Scientist: The target is a DUF4258 domain-containing protein from Campylobacterales: MKYKLTGHAIDVMTSRGITIEWIERAVESPSFHTSISDFEEHFFKTIEEVSNWCLKVVVNPTSMKIVTAYFDRNMRKKGCKDEN

The starting minibinder, our first reference, has 94 residues: DEEEDEDEDEEDDEDDADYESLRAKVAKELAPLIAKIVREVAKRNGGKPTKEVIYEALQRLKEEIESNPRFSEYPQGVLMDIIDIKIFLILDLD

In silico complex, binder last:
Amino acid sequence: MKYKLTGHAIDVMTSRGITIEWIERAVESPSFHTSISDFEEHFFKTIEEVSNWCLKVVVNPTSMKIVTAYFDRNMRKKGCKDEN
Amino acid sequence: DEEEDEDEDEEDDEDDADYESLRAKVAKELAPLIAKIVREVAKRNGGKPTKEVIYEALQRLKEEIESNPRFSEYPQGVLMDIIDIKIFLILDLD
Repeated sequence: MKYKLTGHAIDVMTSRGITIEWIERAVESPSFHTSISDFEEHFFKTIEEVSNWCLKVVVNPTSMKIVTAYFDRNMRKKGCKDEN
Repeated sequence: DEEEDEDEDEEDDEDDADYESLRAKVAKELAPLIAKIVREVAKRNGGKPTKEVIYEALQRLKEEIESNPRFSEYPQGVLMDIIDIKIFLILDLD
């Protein structure tokens, strides 16, 4: 994985039960991703191990850091993809 | 066999045909408040935020959002996710 985990990303992974393998899947083979700015990109991946919940990984592509990650309930309702 | 949480932000599904546009709008409205609190937090620790100072900033933002009717129309999960993202993007910590 080309992105570095920040201390905050590690903290939320620990508290939310997110594994590094799921992070790697999301950034390397996303179900969907979108660029918000040069400093913010969102990656989404369906995680079968957690009832196909949609994992969101937030990256700063300029600093190449993983900022945070969490399961996105609204994207789960959309099937972890952009309907448009 | 699984318990259901039935009152998940159902009313937001009805209005949420373009959820990413909603997030962008909310992020733009919160940006001045987030920037203010991040600046105050950085000042407290001589420009070096600790975990405790960062969590205090998150708590203060949560309280300001909960007490302000302007933000009551947005799903709380959207608000909290934006705060988490923007704080740690701005801080750009290792």

Where does it sit?

Colleague: All structures and binding effects here are computed predictions, not measurements. The binder's third helix lies across target strands bearing Glu40, Val58, Val67 and Tyr70, beside the target's helical His8. Its first helix reaches target Asp72 and Asn74, and its acidic tail meets target Lys65.

Scientist: True or false: with Y19N, E20M and D94L, predicted binding falls below the reference.

Colleague: True, it is expected to bind less well. In the reference's first helix, Tyr19 rests against target Asn74 and Glu20 grazes target Phe44, while terminal Asp94 holds target Gly7 and Lys65. The variant has no reliable placement, and no single mutation can be blamed.

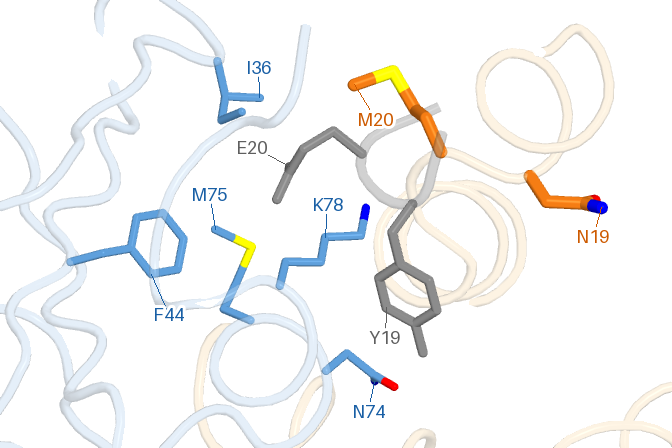
Y19N and E20M on the earlier pose, with old side chains gray, new ones orange, and target residues including Phe44 and Asn74 blue. Here and below, any dashes link polar atoms that lie close in one sampled model; the discussion ignores those that don't recur across predictions.

Scientist: Characterise the effect of F88L, in the third helix.

Colleague: Very unfavourable: predicted binding suffers greatly. Binder Phe88 lies against target His8, and with leucine no dependable pose emerges. A smaller, branched side chain probably cannot replace a flat ring against histidine.

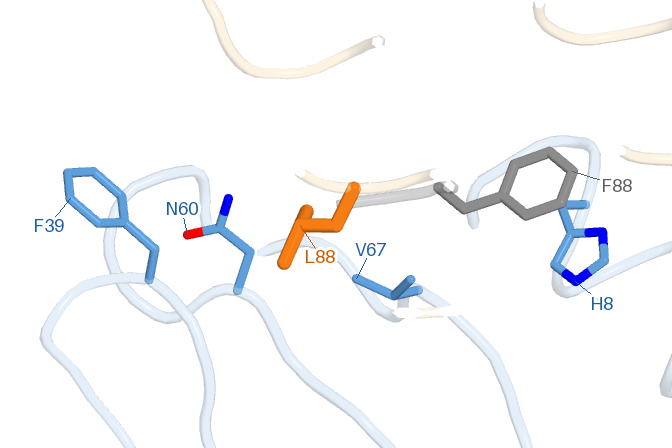
F88L beside target His8, Phe39, Asn60 and Val67.

Scientist: Is binding worse or better with D16V, in the first helix?

Colleague: Neither; the prediction is about unchanged. Binder Asp16 only brushes target Asn74 and Lys78, and valine finds no lasting partner, so little seems to be at stake.

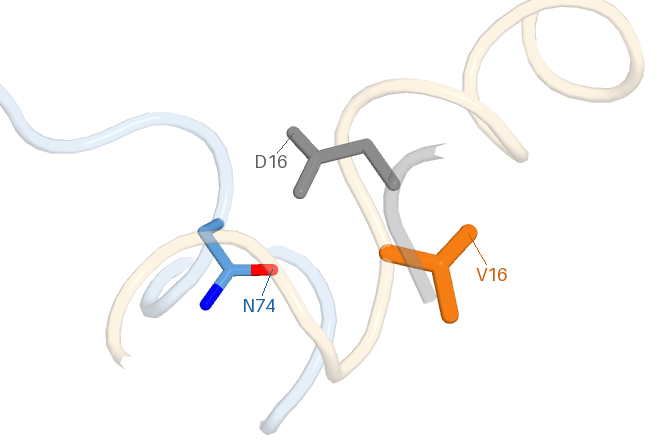
D16V near target Asn74, with the old binder laid onto the new pose.

Scientist: True or false: D84N, in the third helix, weakens binding.

Colleague: True, and the predicted loss is large. Binder Asp84 hydrogen-bonds to target His8 and Thr68, whereas the variant cannot be placed confidently. Asparagine is similar in size, which suggests that this arrangement needs the charge or both accepting oxygens.

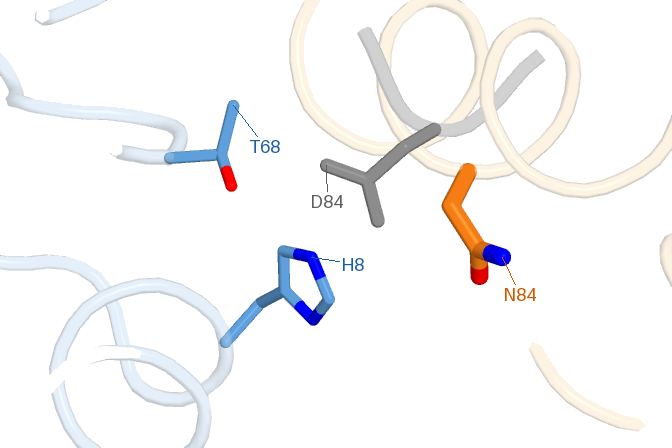
D84N beside target His8 and Thr68.

Scientist: How would you characterise L93I, in the tail?

Colleague: Neutral: modelled binding is essentially unaltered. Either side chain just skims target Thr6 and Lys65. Binder Asp94 gains a salt bridge to target Lys4 without evident benefit, so the reference stays.

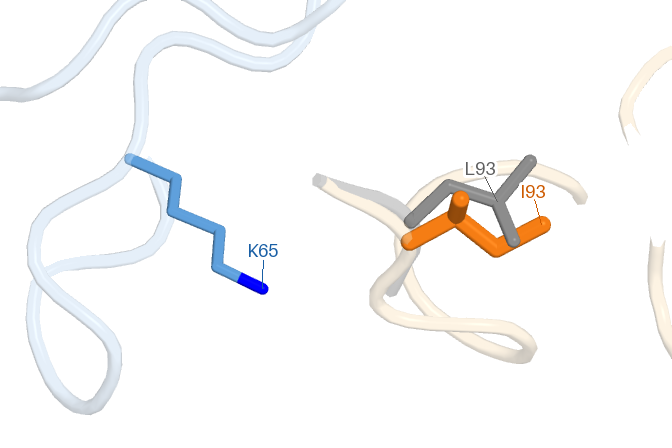
L93I beside target Lys65.

Scientist: Is binding worse or better with D13W, K86Y and L93D?

Colleague: Far worse, as predicted, with no trustworthy pose. Two salt bridges become impossible: binder Asp13, in the leading loop, to target Lys77, and binder Lys86, in the third helix, to target Glu40. The acidic tail also gains another charge. Any of these could contribute.

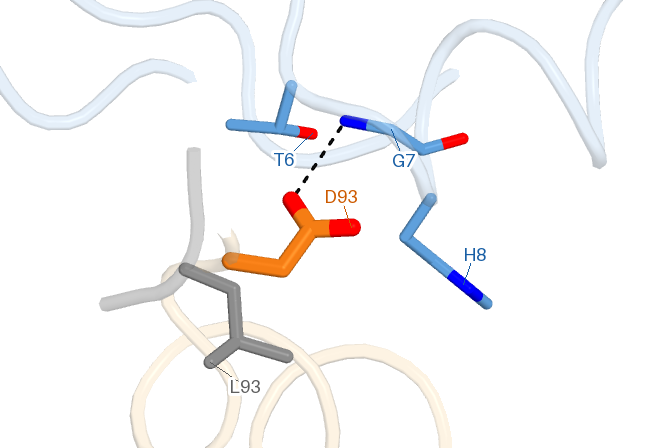
L93D near target Thr6, Gly7 and His8.

Scientist: True or false: with K51R, in the second helix, the binder no longer matches the reference.

Colleague: True, it is predicted to bind much less well. Binder Lys51 forms a salt bridge with target Asp11. Arginine keeps the charge yet leaves the placement uncertain, which the contacts don't explain.

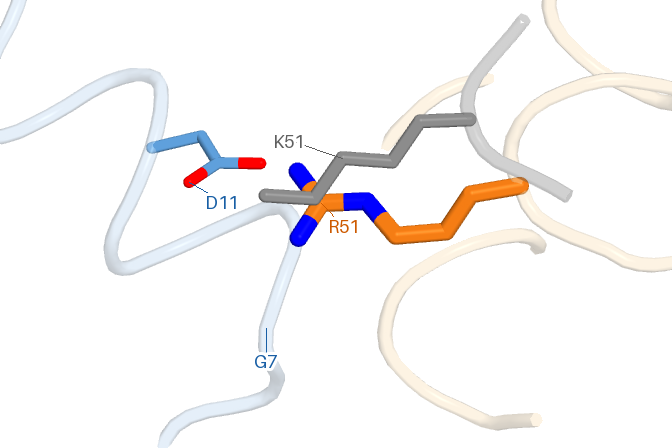
K51R on the earlier pose, near target Gly7 and Asp11.

Scientist: Characterise the effect of E20Q.

Colleague: Strongly unfavourable: computed binding drops sharply, and no clear pose remains. Binder Glu20 has only a glancing contact with target Phe44, too little to account for that. Glutamine has nearly the same shape, so the negative charge may matter.

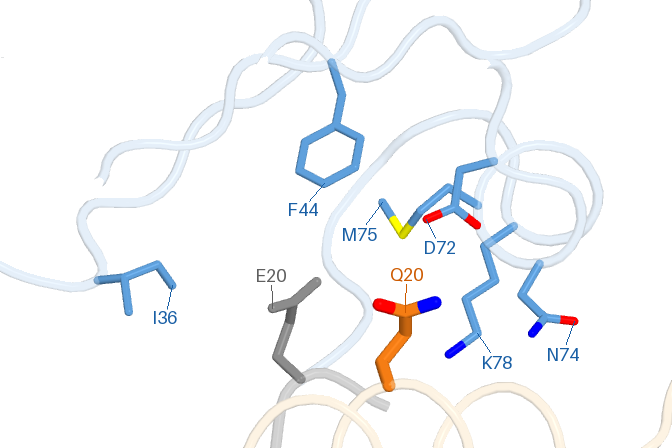
E20Q with target residues including Ile36, Phe44 and Lys78.

Scientist: Is binding worse or better with F88Q?

Colleague: Much worse in the prediction, without a settled pose. Neither polar glutamine nor hydrophobic leucine replaces binder Phe88, which points to the aromatic ring as what suits target His8.

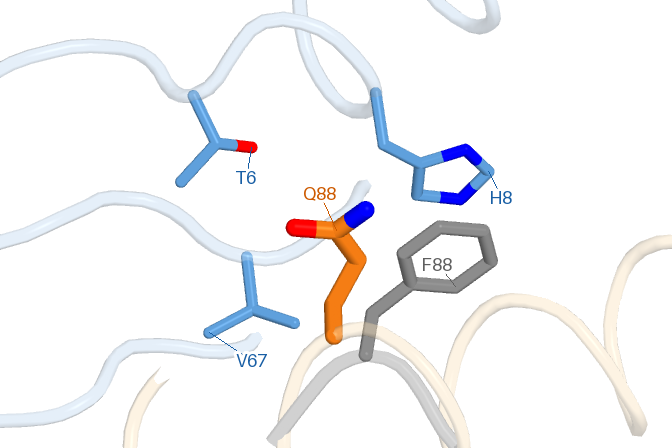
F88Q beside target Thr6, His8 and Val67.

Scientist: True or false: D15S, S21R and D81Q together weaken binding.

Colleague: False; it is now predicted to bind better, and this design becomes the reference. In the third helix, Gln81 keeps the hydrogen bond and packing that Asp81 has with target Tyr70. Binder positions 15, in the leading loop, and 21, in the first helix, have no stable target contact before or after. All three mutations make the binder less negative, which might help, but the contacts don't single out a cause.

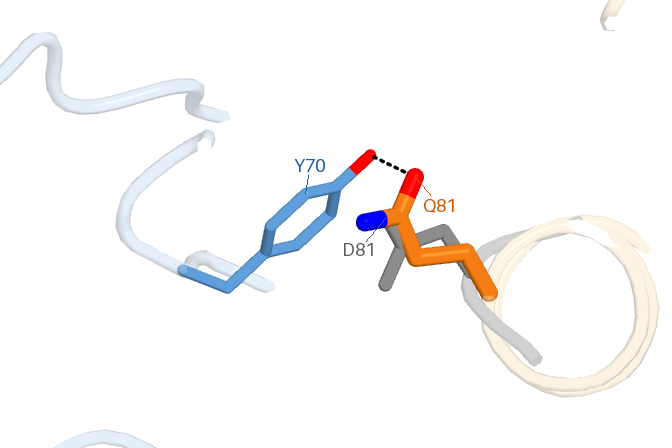
D81Q beside target Tyr70.

Scientist: What is the effect of D84Y, D92T and D94W?

Colleague: Very unfavourable: expected binding suffers badly, and the pose is unresolved. In the reference, Asp84 bonds to target His8 and Thr68, while the tail's Asp92 and Asp94 both pair with target Lys65. Removing those charges and adding two bulky rings could each hurt.

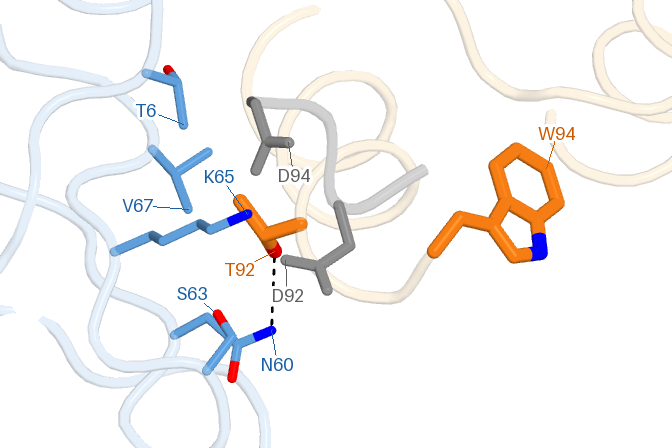
D92T and D94W near target residues including Asn60, Ser63 and Lys65.

Scientist: Is binding worse or better with R23Y, in the first helix?

Colleague: Better, by prediction, and it is carried forward. Binder Arg23 pairs with target Asp72 but sits near the like charge of target Lys56. Tyrosine instead nestles against target Ile36, Glu40 and His42, hydrogen-bonding to that glutamate. Less repulsion and more packing plausibly explain the gain. The pose also shifts: binder Ser15 meets target Lys81, and binder Asp16 meets target Phe32 and Phe44. Binder Lys51 loses its salt bridge and Asp84 its hydrogen bonds, so those contacts appear dispensable in this pose.

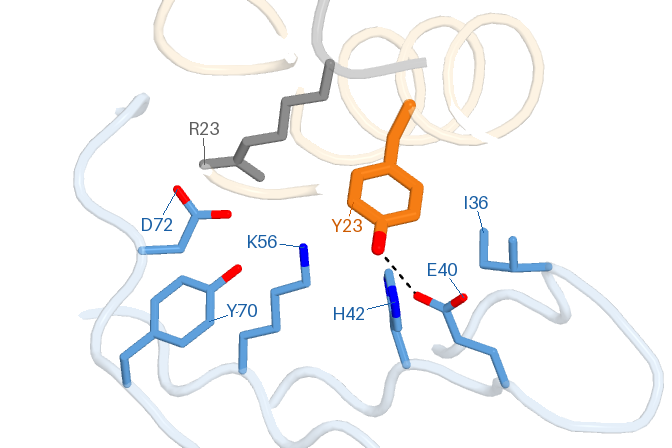
R23Y among target Ile36, Glu40, His42, Lys56, Tyr70 and Asp72.

Scientist: True or false: with D5N, E20I and D92T, binding falls short of this reference.

Colleague: True, modelled binding is weaker. Binder Glu20 now hydrogen-bonds to target Thr34 and His42 and pairs with target Lys56. Isoleucine trades that for packing against target Phe32, Phe44 and Met75 as the binder moves. Binder Thr92 gains a hydrogen bond to target Asn60 but forfeits the salt bridge to Lys65. In the leading loop, Asn5 loses a faint contact with target Arg76. The lost charge pairs are likely causes, though this design cannot separate them.

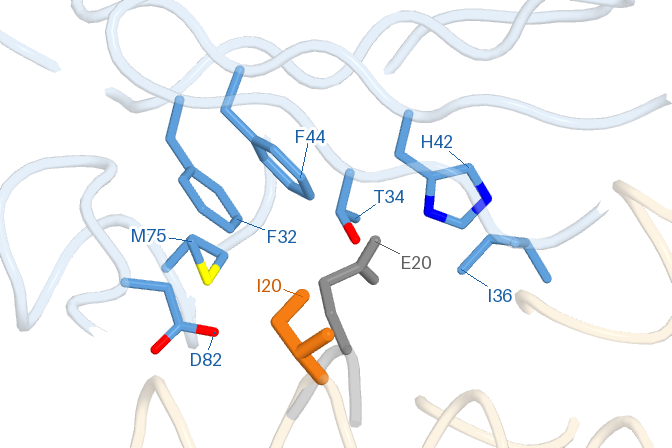
E20I among target residues including Phe32, His42, Phe44 and Met75.

Scientist: Characterise L89E, in the third helix.

Colleague: Highly unfavourable: predicted binding falls steeply, with no reliable pose. Binder Leu89 presses against target Glu40, Asn60 and Val67. Glutamate would put a charge beside both an acid and a hydrophobic valine, probably costing repulsion and lost hydration.

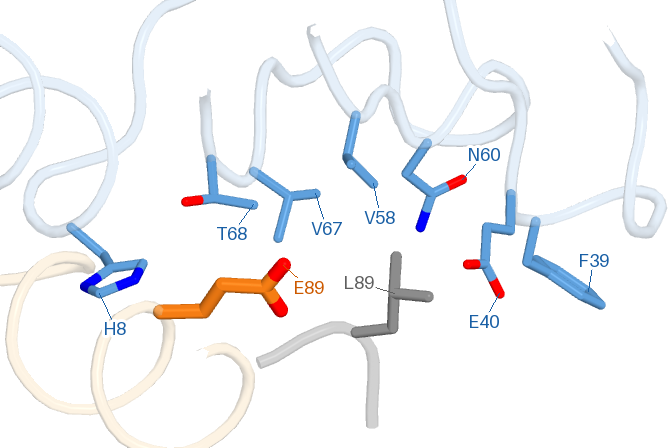
L89E on the earlier pose, near target residues including Glu40, Asn60 and Val67.

Scientist: Is binding worse or better with L89I?

Colleague: Better in the model, making this the reference. Isoleucine keeps target Val67 and contacts target Phe39 in place of Glu40 and Asn60. Branching closer to the backbone seems to direct it toward more hydrophobic partners. Binder Asp12 also gains a backbone hydrogen bond with target Lys81.

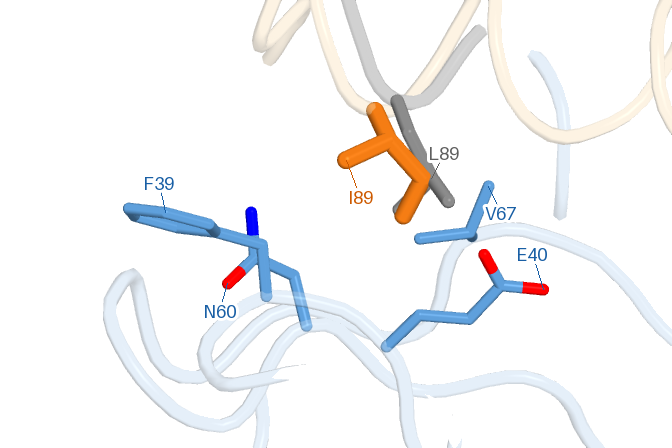
L89I beside target Phe39, Glu40, Asn60 and Val67.

Scientist: True or false: E4D, in the leading loop, weakens binding.

Colleague: False; it is expected to bind about as well. Neither acid engages the target consistently. The bond from binder Asp12 to target Lys81 disappears at little apparent cost, and the reference stands.

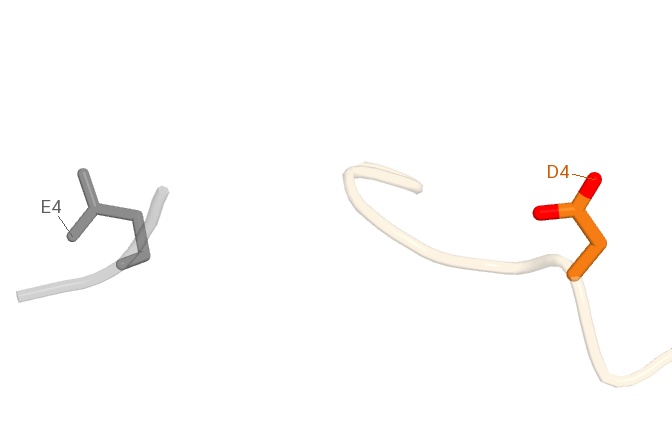
E4D with the old binder laid onto the new pose and no target residue close enough to draw.

Scientist: Characterise the effect of E20A.

Colleague: Unfavourable: predicted binding suffers. Alanine gives up the bonds to target Thr34, His42 and Lys56 and the packing against Phe44. The pose shifts, and binder Lys51 regains target Asp11 without making up the loss. This supports the need for a long, acidic side chain here.

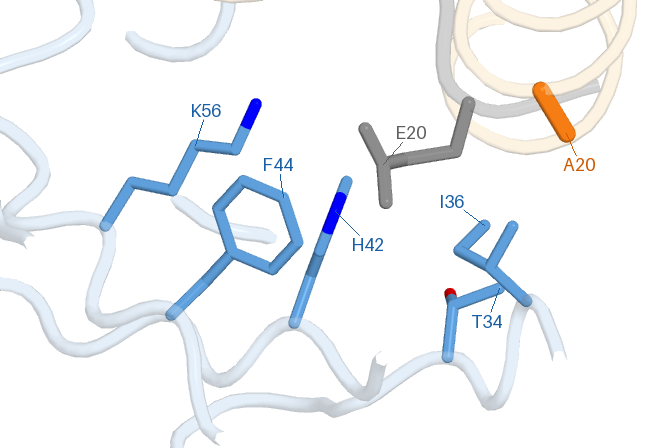
E20A near target Thr34, Ile36, His42, Phe44 and Lys56.

Scientist: Which design is best overall?

Colleague: The one carrying D15S, S21R, R23Y, D81Q and L89I, which has a confidently modelled interface and far better predicted binding than the start: DEEEDEDEDEEDDESDADYERLYAKVAKELAPLIAKIVREVAKRNGGKPTKEVIYEALQRLKEEIESNPRFSEYPQGVLMQIIDIKIFIILDLD

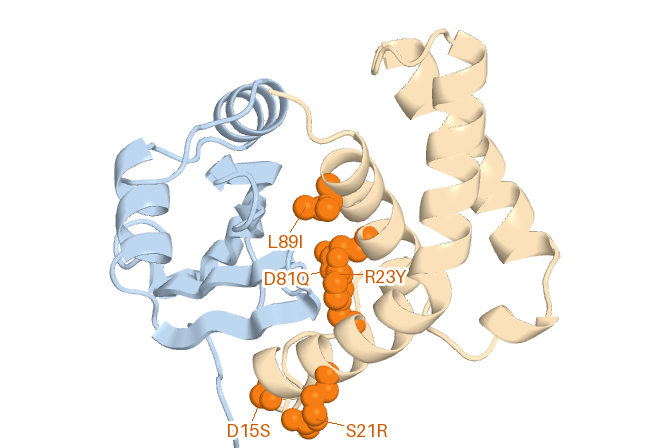
The final complex, with the target pale blue, the binder pale orange and the mutated side chains as orange spheres.

Scientist: So what does this target want from a binder?

Colleague: On the first helix, the predictions favour glutamate at 20 for target Thr34, His42 and Lys56, and tyrosine at 23 for target Ile36, Glu40 and His42. On the third, they favour an aromatic ring at 88 against target His8 and isoleucine at 89 against target Phe39 and Val67. The best design also sets Gln81, Ile85 and Lys86 against target Tyr70, Val58 and Glu40 respectively, and tail acids at 92 and 94 against target Lys65, though none is tested alone.

The predictions argue against removing the acid at binder position 20, losing the ring at 88, or placing like charges together at 23 or 89. In the starting pose, even the conservative D84N and K51R are best avoided.